# Changing a minibinder against a mycobacterial SnoaL-like protein

The target was a SnoaL-like domain-containing protein from Mycobacteriaceae.

Target sequence: MATNKELALAWFQALVSGDADTVASGVADEFRYFLTGTMPASGWWDKQGFFDSAKMFAGVLAGPITMRVGDVTAEGDRVWIEAESEAPLSSGGTYLNTYVMALRLRDGKIAEMKEFSDTLHVFEAIDAPETRGPRKPRESPLTTVTASIQGPTAGPGMS

Starting minibinder: SIMIFVLFLNLKENIRILRKDPDDPESRRLVKEYREMMRSGEGNPPAFFDLAERVAAQAERVLAR

Backbone model:
Amino acid sequence: MATNKELALAWFQALVSGDADTVASGVADEFRYFLTGTMPASGWWDKQGFFDSAKMFAGVLAGPITMRVGDVTAEGDRVWIEAESEAPLSSGGTYLNTYVMALRLRDGKIAEMKEFSDTLHVFEAIDAPETRGPRKPRESPLTTVTASIQGPTAGPGMS
Amino acid sequence: SIMIFVLFLNLKENIRILRKDPDDPESRRLVKEYREMMRSGEGNPPAFFDLAERVAAQAERVLAR
Repeated sequence: MATNKELALAWFQALVSGDADTVASGVADEFRYFLTGTMPASGWWDKQGFFDSAKMFAGVLAGPITMRVGDVTAEGDRVWIEAESEAPLSSGGTYLNTYVMALRLRDGKIAEMKEFSDTLHVFEAIDAPETRGPRKPRESPLTTVTASIQGPTAGPGMS
Repeated sequence: SIMIFVLFLNLKENIRILRKDPDDPESRRLVKEYREMMRSGEGNPPAFFDLAERVAAQAERVLAR
């Protein structure tokens, strides 16, 4: 029998790799997603909004997303995943973000995902002028990389 | 988030398309709505997604001309 930790990690891998059927079947009916911060997109997304937003991807990435997973902690129905993503941008820069994904499961399905991430980086990556050079590398927050997940090459996944 | 980041990038690119179409009243109105939303400092996912959809639809119409 799979543990909540195993279920959450498998679901998260499906999300990053763009396995839409596994992602959709793996969430509870009351699934909701929270994006931290004060960006226009920040706040609670219901299930419909989350999955509808995934359909609106364009070719803004120059290659697949890599998600590196660090420490994973689970207690009861909760799982926390430390992670770091990297993606080349069609504009020539690199999107490099860090995360804690806080998941809650119910009856073996993901009922909630909260994303805590660097929202300043999201806004800077969106607004960076074409001639701006790459951002300086920053230190990785991961003590140990425990998995590395590749996103789809045909376009962005649902992550 | 990669998903939300990509959605933001799509919105920005579509707005850029609309800004090159200043004679179309719908394009002008959507650019104005975008500016107001970016300045508000408030998170509102349903409103954000609604704007993104409307901007994408208009950008498609502009490109089809």

All structures and effects described here were computed, and none was measured in an experiment.

## 1. I2Y/G43Q/P45T

Computed binding went down sharply with I2Y/G43Q/P45T, so the starting design remained the current lead. In that design, binder Ile2 in the first helix rested against target Ile65, while binder Gly43, in a loop, only grazed the surface. Binder Pro45 opened the third helix and sat against the target stretch from Ser42 to Trp45. The mutant could not be placed reliably, leaving its contacts unknown, and any of the three changes could have been responsible.

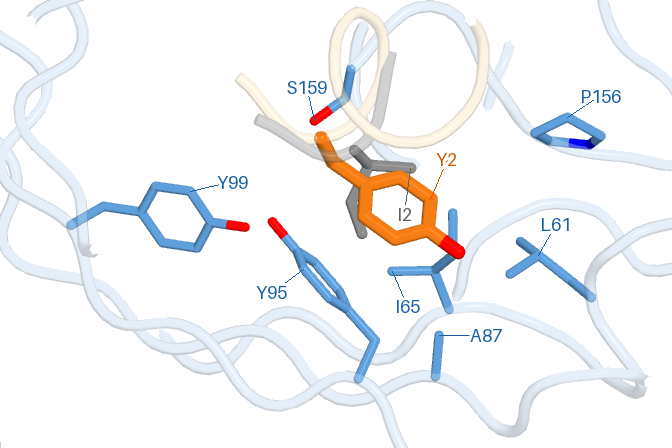
I2Y laid onto the earlier pose, with the old side chain gray, the new one orange, and target residues including Leu61, Ile65, Tyr95 and Tyr99 blue. In every panel, a dashed line is a polar contact in that particular model; the description keeps to bonds found in a majority of the models.

## 2. P45I

P45I on its own caused a large decrease in predicted affinity and was dropped. Where the binder's proline had fitted against target Ser42, Gly43, Trp44 and Trp45, isoleucine gave no trustworthy complex. Being nonpolar was evidently not enough. Proline's compact ring and restricted backbone suit the start of a helix, and either property may have mattered here.

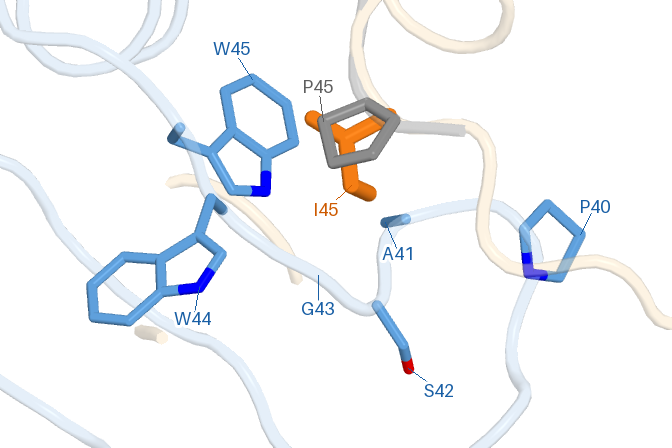
P45I overlaid on the earlier pose, beside target Pro40 through Trp45.

## 3. E13R/M38S/F48Y

The E13R/M38S/F48Y mutant was expected to be a weaker binder and was not kept. Binder position 13 stayed peripheral, but shortening binder Met38 to serine removed most of its contact with target Pro40. Binder Tyr48 touched target Pro40 and Ala41, as the phenylalanine had, but no longer Trp45. Elsewhere, binder Asn10 lost target Phe57, and binder Lys12 lost its hydrogen bond to the backbone of target Ile126. Thinner nonpolar packing probably contributed to the decline.

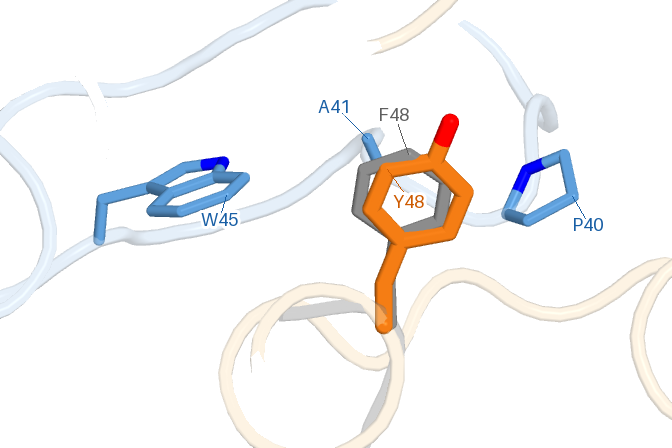
F48Y with target Pro40, Ala41 and Trp45.

## 4. K12V/P45E

With K12V/P45E, predicted affinity decreased steeply, and the current lead stood. No dependable bound arrangement emerged. Valine has no side-chain donor to replace the hydrogen bond from binder Lys12 to target Ile126, and glutamate put a flexible, charged group where the binder's proline had met target Trp44 and Trp45. Given mutant 2, losing the proline may have been enough.

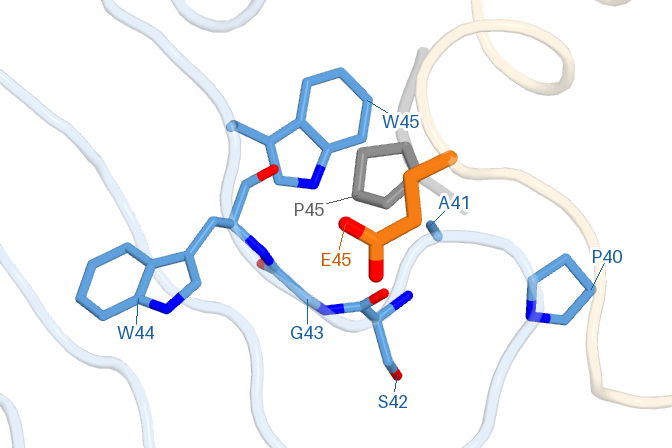
P45E superimposed on the earlier pose, near target Ser42, Gly43, Trp44 and Trp45.

## 5. F8N/N10S/N44P

F8N/N10S/N44P sent computed binding far down and was discarded. Its position on the target was uncertain, so only the old contacts offered clues. Binder Phe8 had bridged target Met39, Pro40 and Ala41 on one side and Phe123 and Ile126 on the other, a nonpolar site poorly suited to a small amide. Binder Asn10 had touched target Phe57 and Ala58. Binder Asn44 had shared a backbone hydrogen bond with target Pro40, which proline, with its constrained backbone and missing amide hydrogen, could have disrupted.

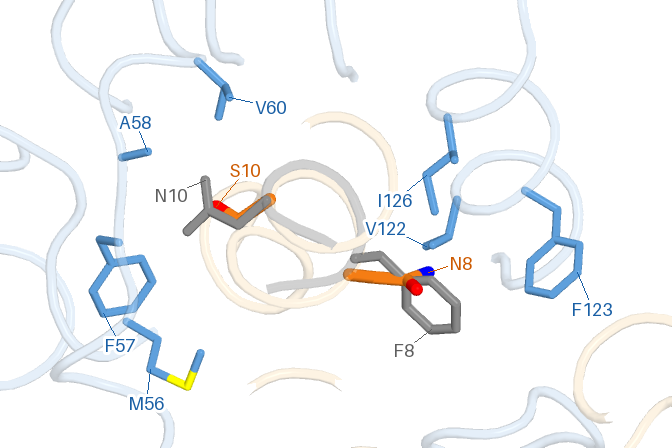
F8N and N10S laid onto the earlier pose, with target Phe57, Ala58, Phe123 and Ile126.

## 6. F49L

Predicted affinity increased with F49L, which became the current lead. Binder Phe49, in the third helix, had lain against target Trp45, Asp52, Ser53 and Met56. Leucine kept Trp45 and Ser53, gave up the other two and reached target Gly49. The smaller side chain may have settled more comfortably against this target helix. The gain came even though binder Glu53 now sat near the similarly charged target Asp52.

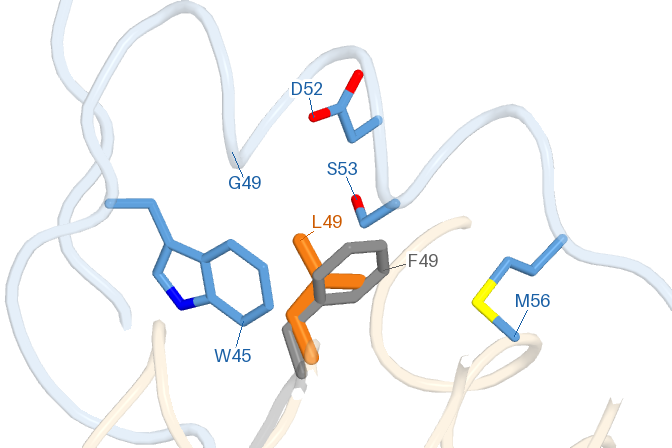
F49L among target Trp45, Gly49, Asp52, Ser53 and Met56.

## 7. I2F/G41K

The I2F/G41K mutant was expected to be a much weaker binder than the current lead and was set aside. Binder Ile2 had nestled against target Ile65 and Met67, and binder Gly41 had skimmed target Thr38. The new complex was too uncertain to interpret. As in mutant 1, an aromatic ring at binder position 2 may have been too bulky, though replacing a flexible loop glycine could also have been costly.

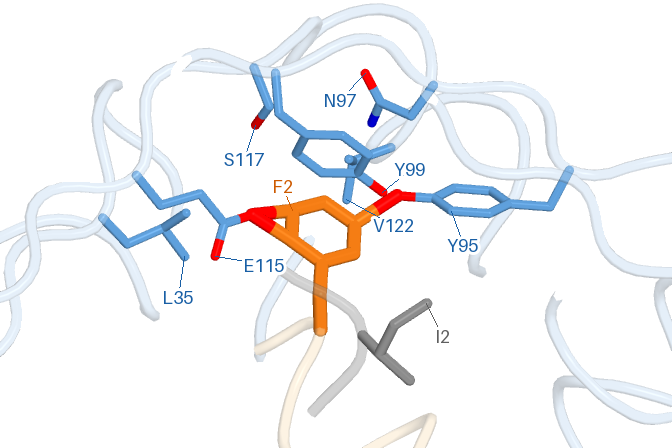
I2F with target Leu35, Tyr95, Tyr99 and Glu115.

## 8. E13K/A52V

E13K/A52V left computed binding essentially unchanged, and neither change was carried forward from this mutant. Binder position 13 remained at the fringe, near target Val60, despite the charge reversal. Binder Val52 touched target Met56 more lightly than alanine had. Binder Met3 and Leu7 picked up target Ser53, and binder Lys12 formed a salt bridge with target Asp127, but these additions brought no net benefit.

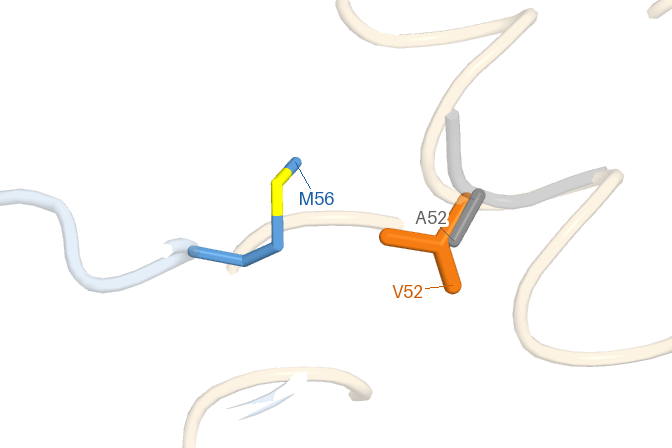
A52V next to target Met56.

## 9. P45F

After P45F, predicted affinity decreased greatly, leaving the current lead in place. An aromatic ring might seem a natural partner for target Trp44 and Trp45, which the binder's proline had contacted, yet the mutant had no credible docked position. Together with P45I, this suggested that the site depended on proline's shape or backbone geometry more than on hydrophobic area.

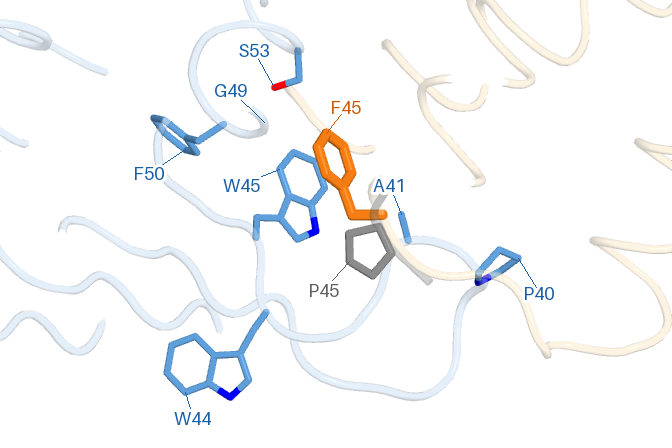
P45F with target Pro40, Trp44, Trp45 and Phe50.

## 10. F5A/E53Q

Computed binding went up with F5A/E53Q, and both changes joined F49L in the current lead. Binder Phe5 had contacted target Leu89, Tyr95 and Ala125, whereas alanine retained only Tyr95. Binder Gln53 preserved the contact with target Met56 while removing the negative charge near target Asp52. Relief of that repulsion was a plausible cause, and less bulk may have helped the first helix to seat, but the two effects were not separated.

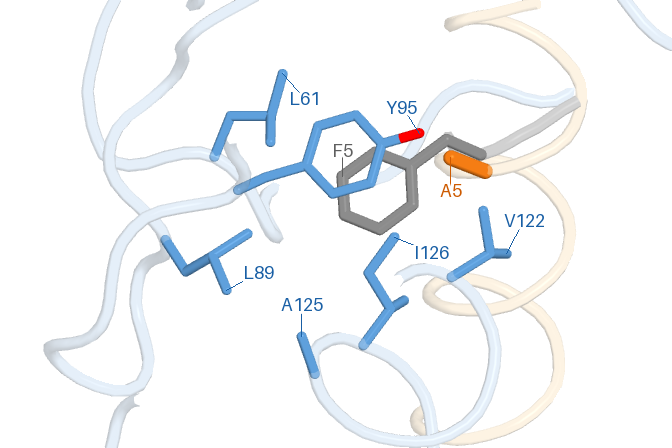
F5A with target Leu89, Tyr95, Val122 and Ala125.

## 11. V6T/Y34I

V6T/Y34I lowered predicted affinity and was not adopted. Binder Val6 had leaned on target Phe57 and Leu61, and threonine held only Leu61. The two side chains are similar in shape, so placing a hydroxyl in a nonpolar patch may have been the problem. Binder Tyr34 had only brushed target Asp127, and isoleucine there made no lasting contact, although an effect on the binder's own fold was possible.

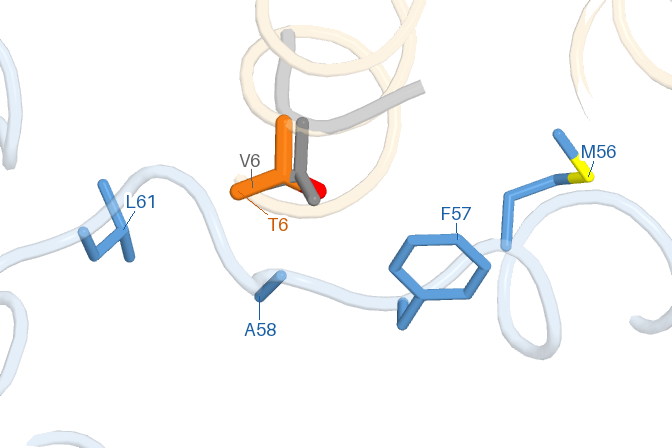
V6T beside target Met56, Phe57, Ala58 and Leu61.

## 12. F8Y/F48L

F8Y/F48L was expected to make a weaker binder, so the current lead was retained. Binder Phe8 had engaged target Met39, Pro40, Ala41 and Ile126, while tyrosine met Val122 and Phe123 instead. Binder Leu48 kept target Pro40 and Ala41 but lost Trp45. Both changes thus reduced contact with the target loop running from Met39 to Trp45, a likely source of the loss.

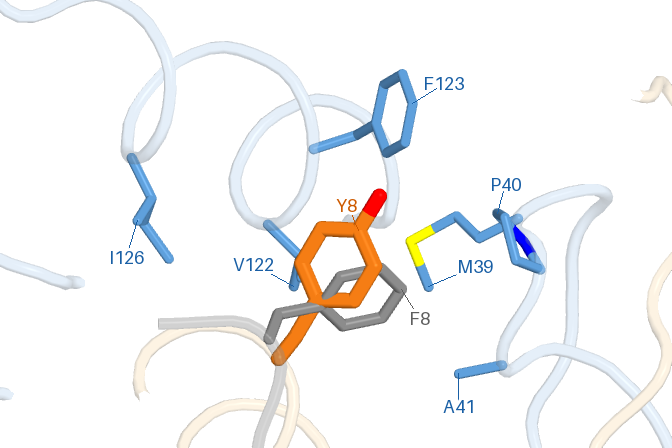
F8Y with target Met39, Pro40, Ala41, Val122, Phe123 and Ile126.

## 13. I2L/F48Y

For I2L/F48Y, computed binding went down, and the pair was dropped. Both binder positions kept their target partners, Ile65 for Leu2 and Pro40, Ala41 and Trp45 for Tyr48, so the local contacts did not explain the result. Farther away, binder Phe8 lost target Pro40 and Ala41. That may have outweighed a new contact between binder Leu7 and target Ser53 and a salt bridge from binder Lys12 to target Asp127.

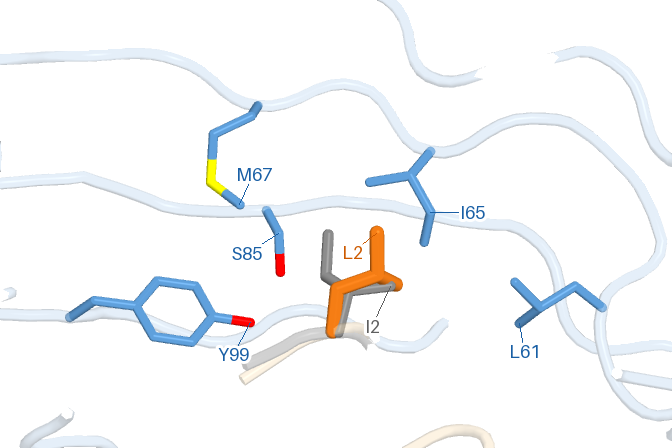
I2L near target Leu61, Ile65, Met67 and Tyr99.

## 14. I2V/G43P

The I2V/G43P mutant was expected to be a stronger binder and took over as the current lead. Binder Val2 kept target Ile65 and added Tyr95, despite being smaller than isoleucine. In the binder's loop, Gly43 had made only glancing contact with target Met39, Pro40 and Ser42, whereas proline rested against Thr38 and Ser42. A closer fit of the first helix, a stiffer loop with more contact surface, or both could have accounted for the gain.

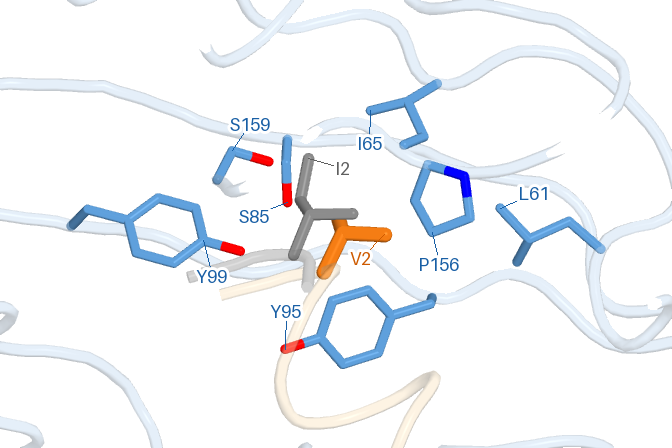
I2V with target Leu61, Ile65, Tyr95 and Tyr99.

## 15. N10H/E42M

Predicted affinity decreased with N10H/E42M, and neither change was kept. Binder Asn10 had by now been in loose contact with target Met56, Phe57, Ala58 and Val60, and histidine settled against Ala58. Binder Glu42 had just reached target Pro40, while methionine found no consistent partner. These small differences offered no clear explanation.

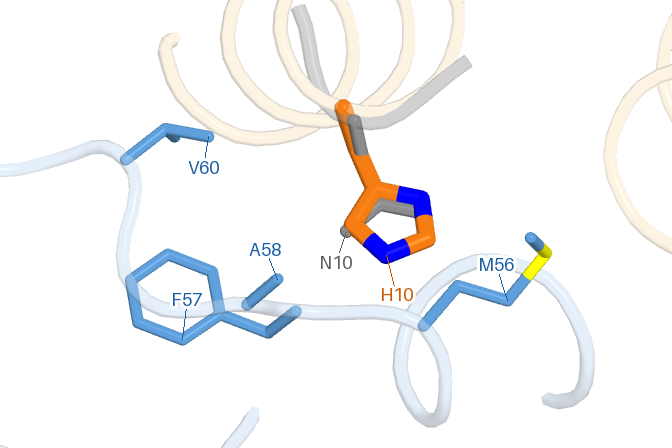
N10H alongside target Met56, Phe57, Ala58 and Val60.

## 16. M3S/A52V/V55A

M3S/A52V/V55A raised computed binding, and all three changes entered the current lead. Binder Met3 had reached target Tyr33, Phe50 and Phe57, whereas serine touched only Phe57. Binder position 52 contacted target Met56 before and after, and binder position 55 had no persistent contact in either form. Since A52V had been neutral alongside E13K, relief of crowding at position 3 was a tempting explanation, but no mutant tested it alone.

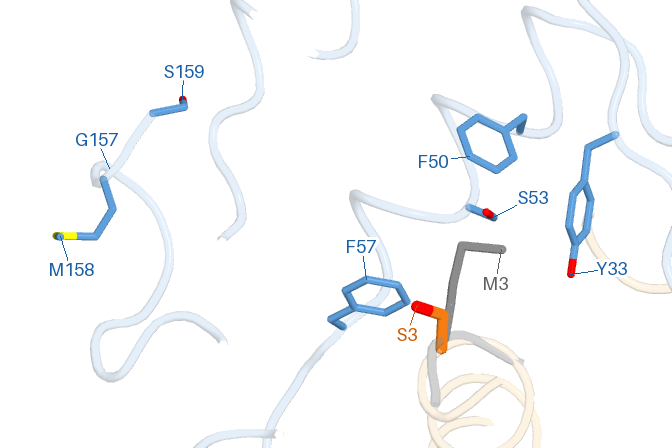
M3S with target Tyr33, Phe50, Ser53 and Phe57.

## 17. A5P

With A5P, the design was expected to be a weaker binder, so alanine stayed. Proline kept target Tyr95 and added Val122, and binder Leu9 gained target Ile126. However, the neighbouring binder Val6 lost target Val60 and Leu61. Proline may have distorted this part of the first helix enough to pull Val6 from its nonpolar patch.

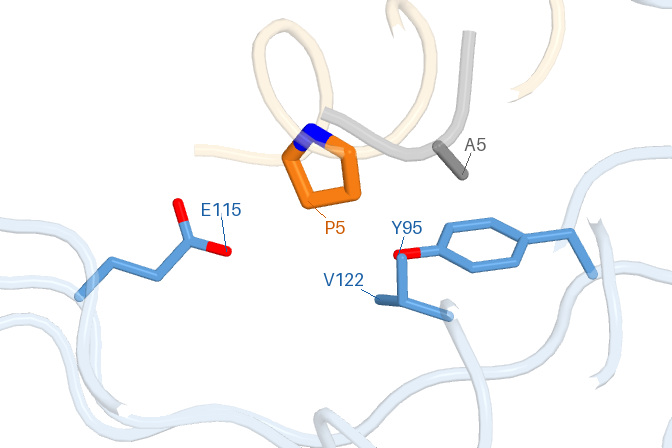
A5P near target Tyr95, Glu115 and Val122.

## 18. I4V/L7A/F8I

A large decrease in predicted affinity followed I4V/L7A/F8I, which was rejected. Binder Leu7 had covered target Ser53, Met56 and Phe57, and alanine held none of them. Binder Ile8 kept target Ala41, Val122 and Ile126 but lacked phenylalanine's contacts with Met39, Pro40 and Phe123. Binder Val4 retained target Leu35 and traded Ala41 for Tyr33 and Trp45. Shrinking three side chains on one helix face probably left the interface underfilled, and gains elsewhere, including a backbone hydrogen bond from binder Ser1 to target Tyr33, did not compensate.

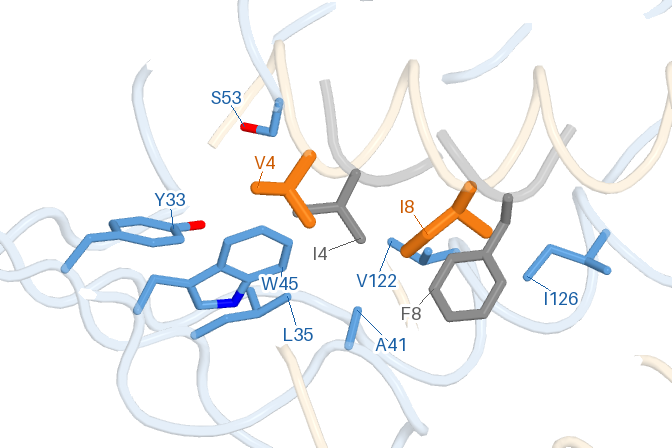
F8I and I4V with target Tyr33, Leu35, Ala41, Trp45, Val122 and Ile126.

## The overall best design and what the target wants

Mutant 16 was the best design, combining I2V/M3S/F5A/G43P/F49L/A52V/E53Q/V55A. Its predicted affinity was far above that of the start, and its interface was modelled with confidence.

Final sequence: SVSIAVLFLNLKENIRILRKDPDDPESRRLVKEYREMMRSGEPNPPAFLDLVQRAAAQAERVLAR

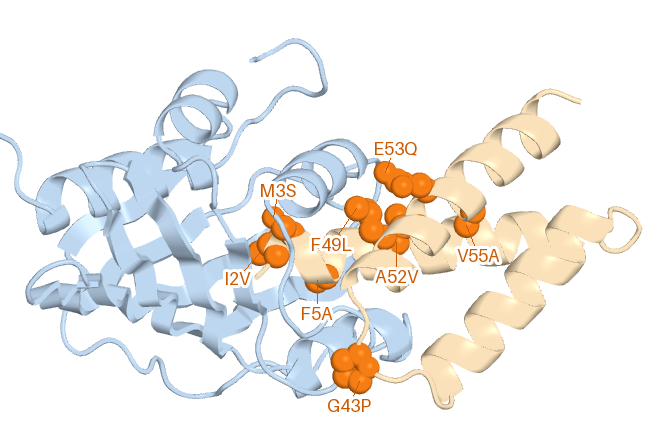
The whole final complex, with the target pale blue, the binder pale orange and side chains that differ from the start as orange spheres.

The predictions favored a first helix with small residues near its tip and larger nonpolar ones along its face. Binder Val2, Ser3 and Ala5 each arrived with other changes, so the preference for small size was only a trend. Binder Ser1 hydrogen-bonded to target Tyr95 and Glu115. Binder Ile4, Val6 and Leu7 together covered target Leu35, Met56, Phe57 and Leu61, and binder Phe8 spanned the gap between the target's Pro40 loop and its Val122 to Ile126 helix, where binder Lys12 added a hydrogen bond.

Along the target stretch from Thr38 to Trp45, the predictions favored binder Pro43, the backbone hydrogen bond of Asn44, Pro45, Phe48 and Leu49. Single changes gave the clearest support to Pro45 and Leu49. Nearby, a neutral binder Gln53 met target Met56 without repelling Asp52.

The clearest things to avoid in the binder were replacing Pro45 and putting proline at position 5. Combined changes also argued against aromatic rings at position 2, hydroxyl groups at positions 6, 8 and 48, and trimming Ile4, Leu7 and Phe8 together. Across these predictions, how a side chain fitted appeared to matter more than how much of the target it touched.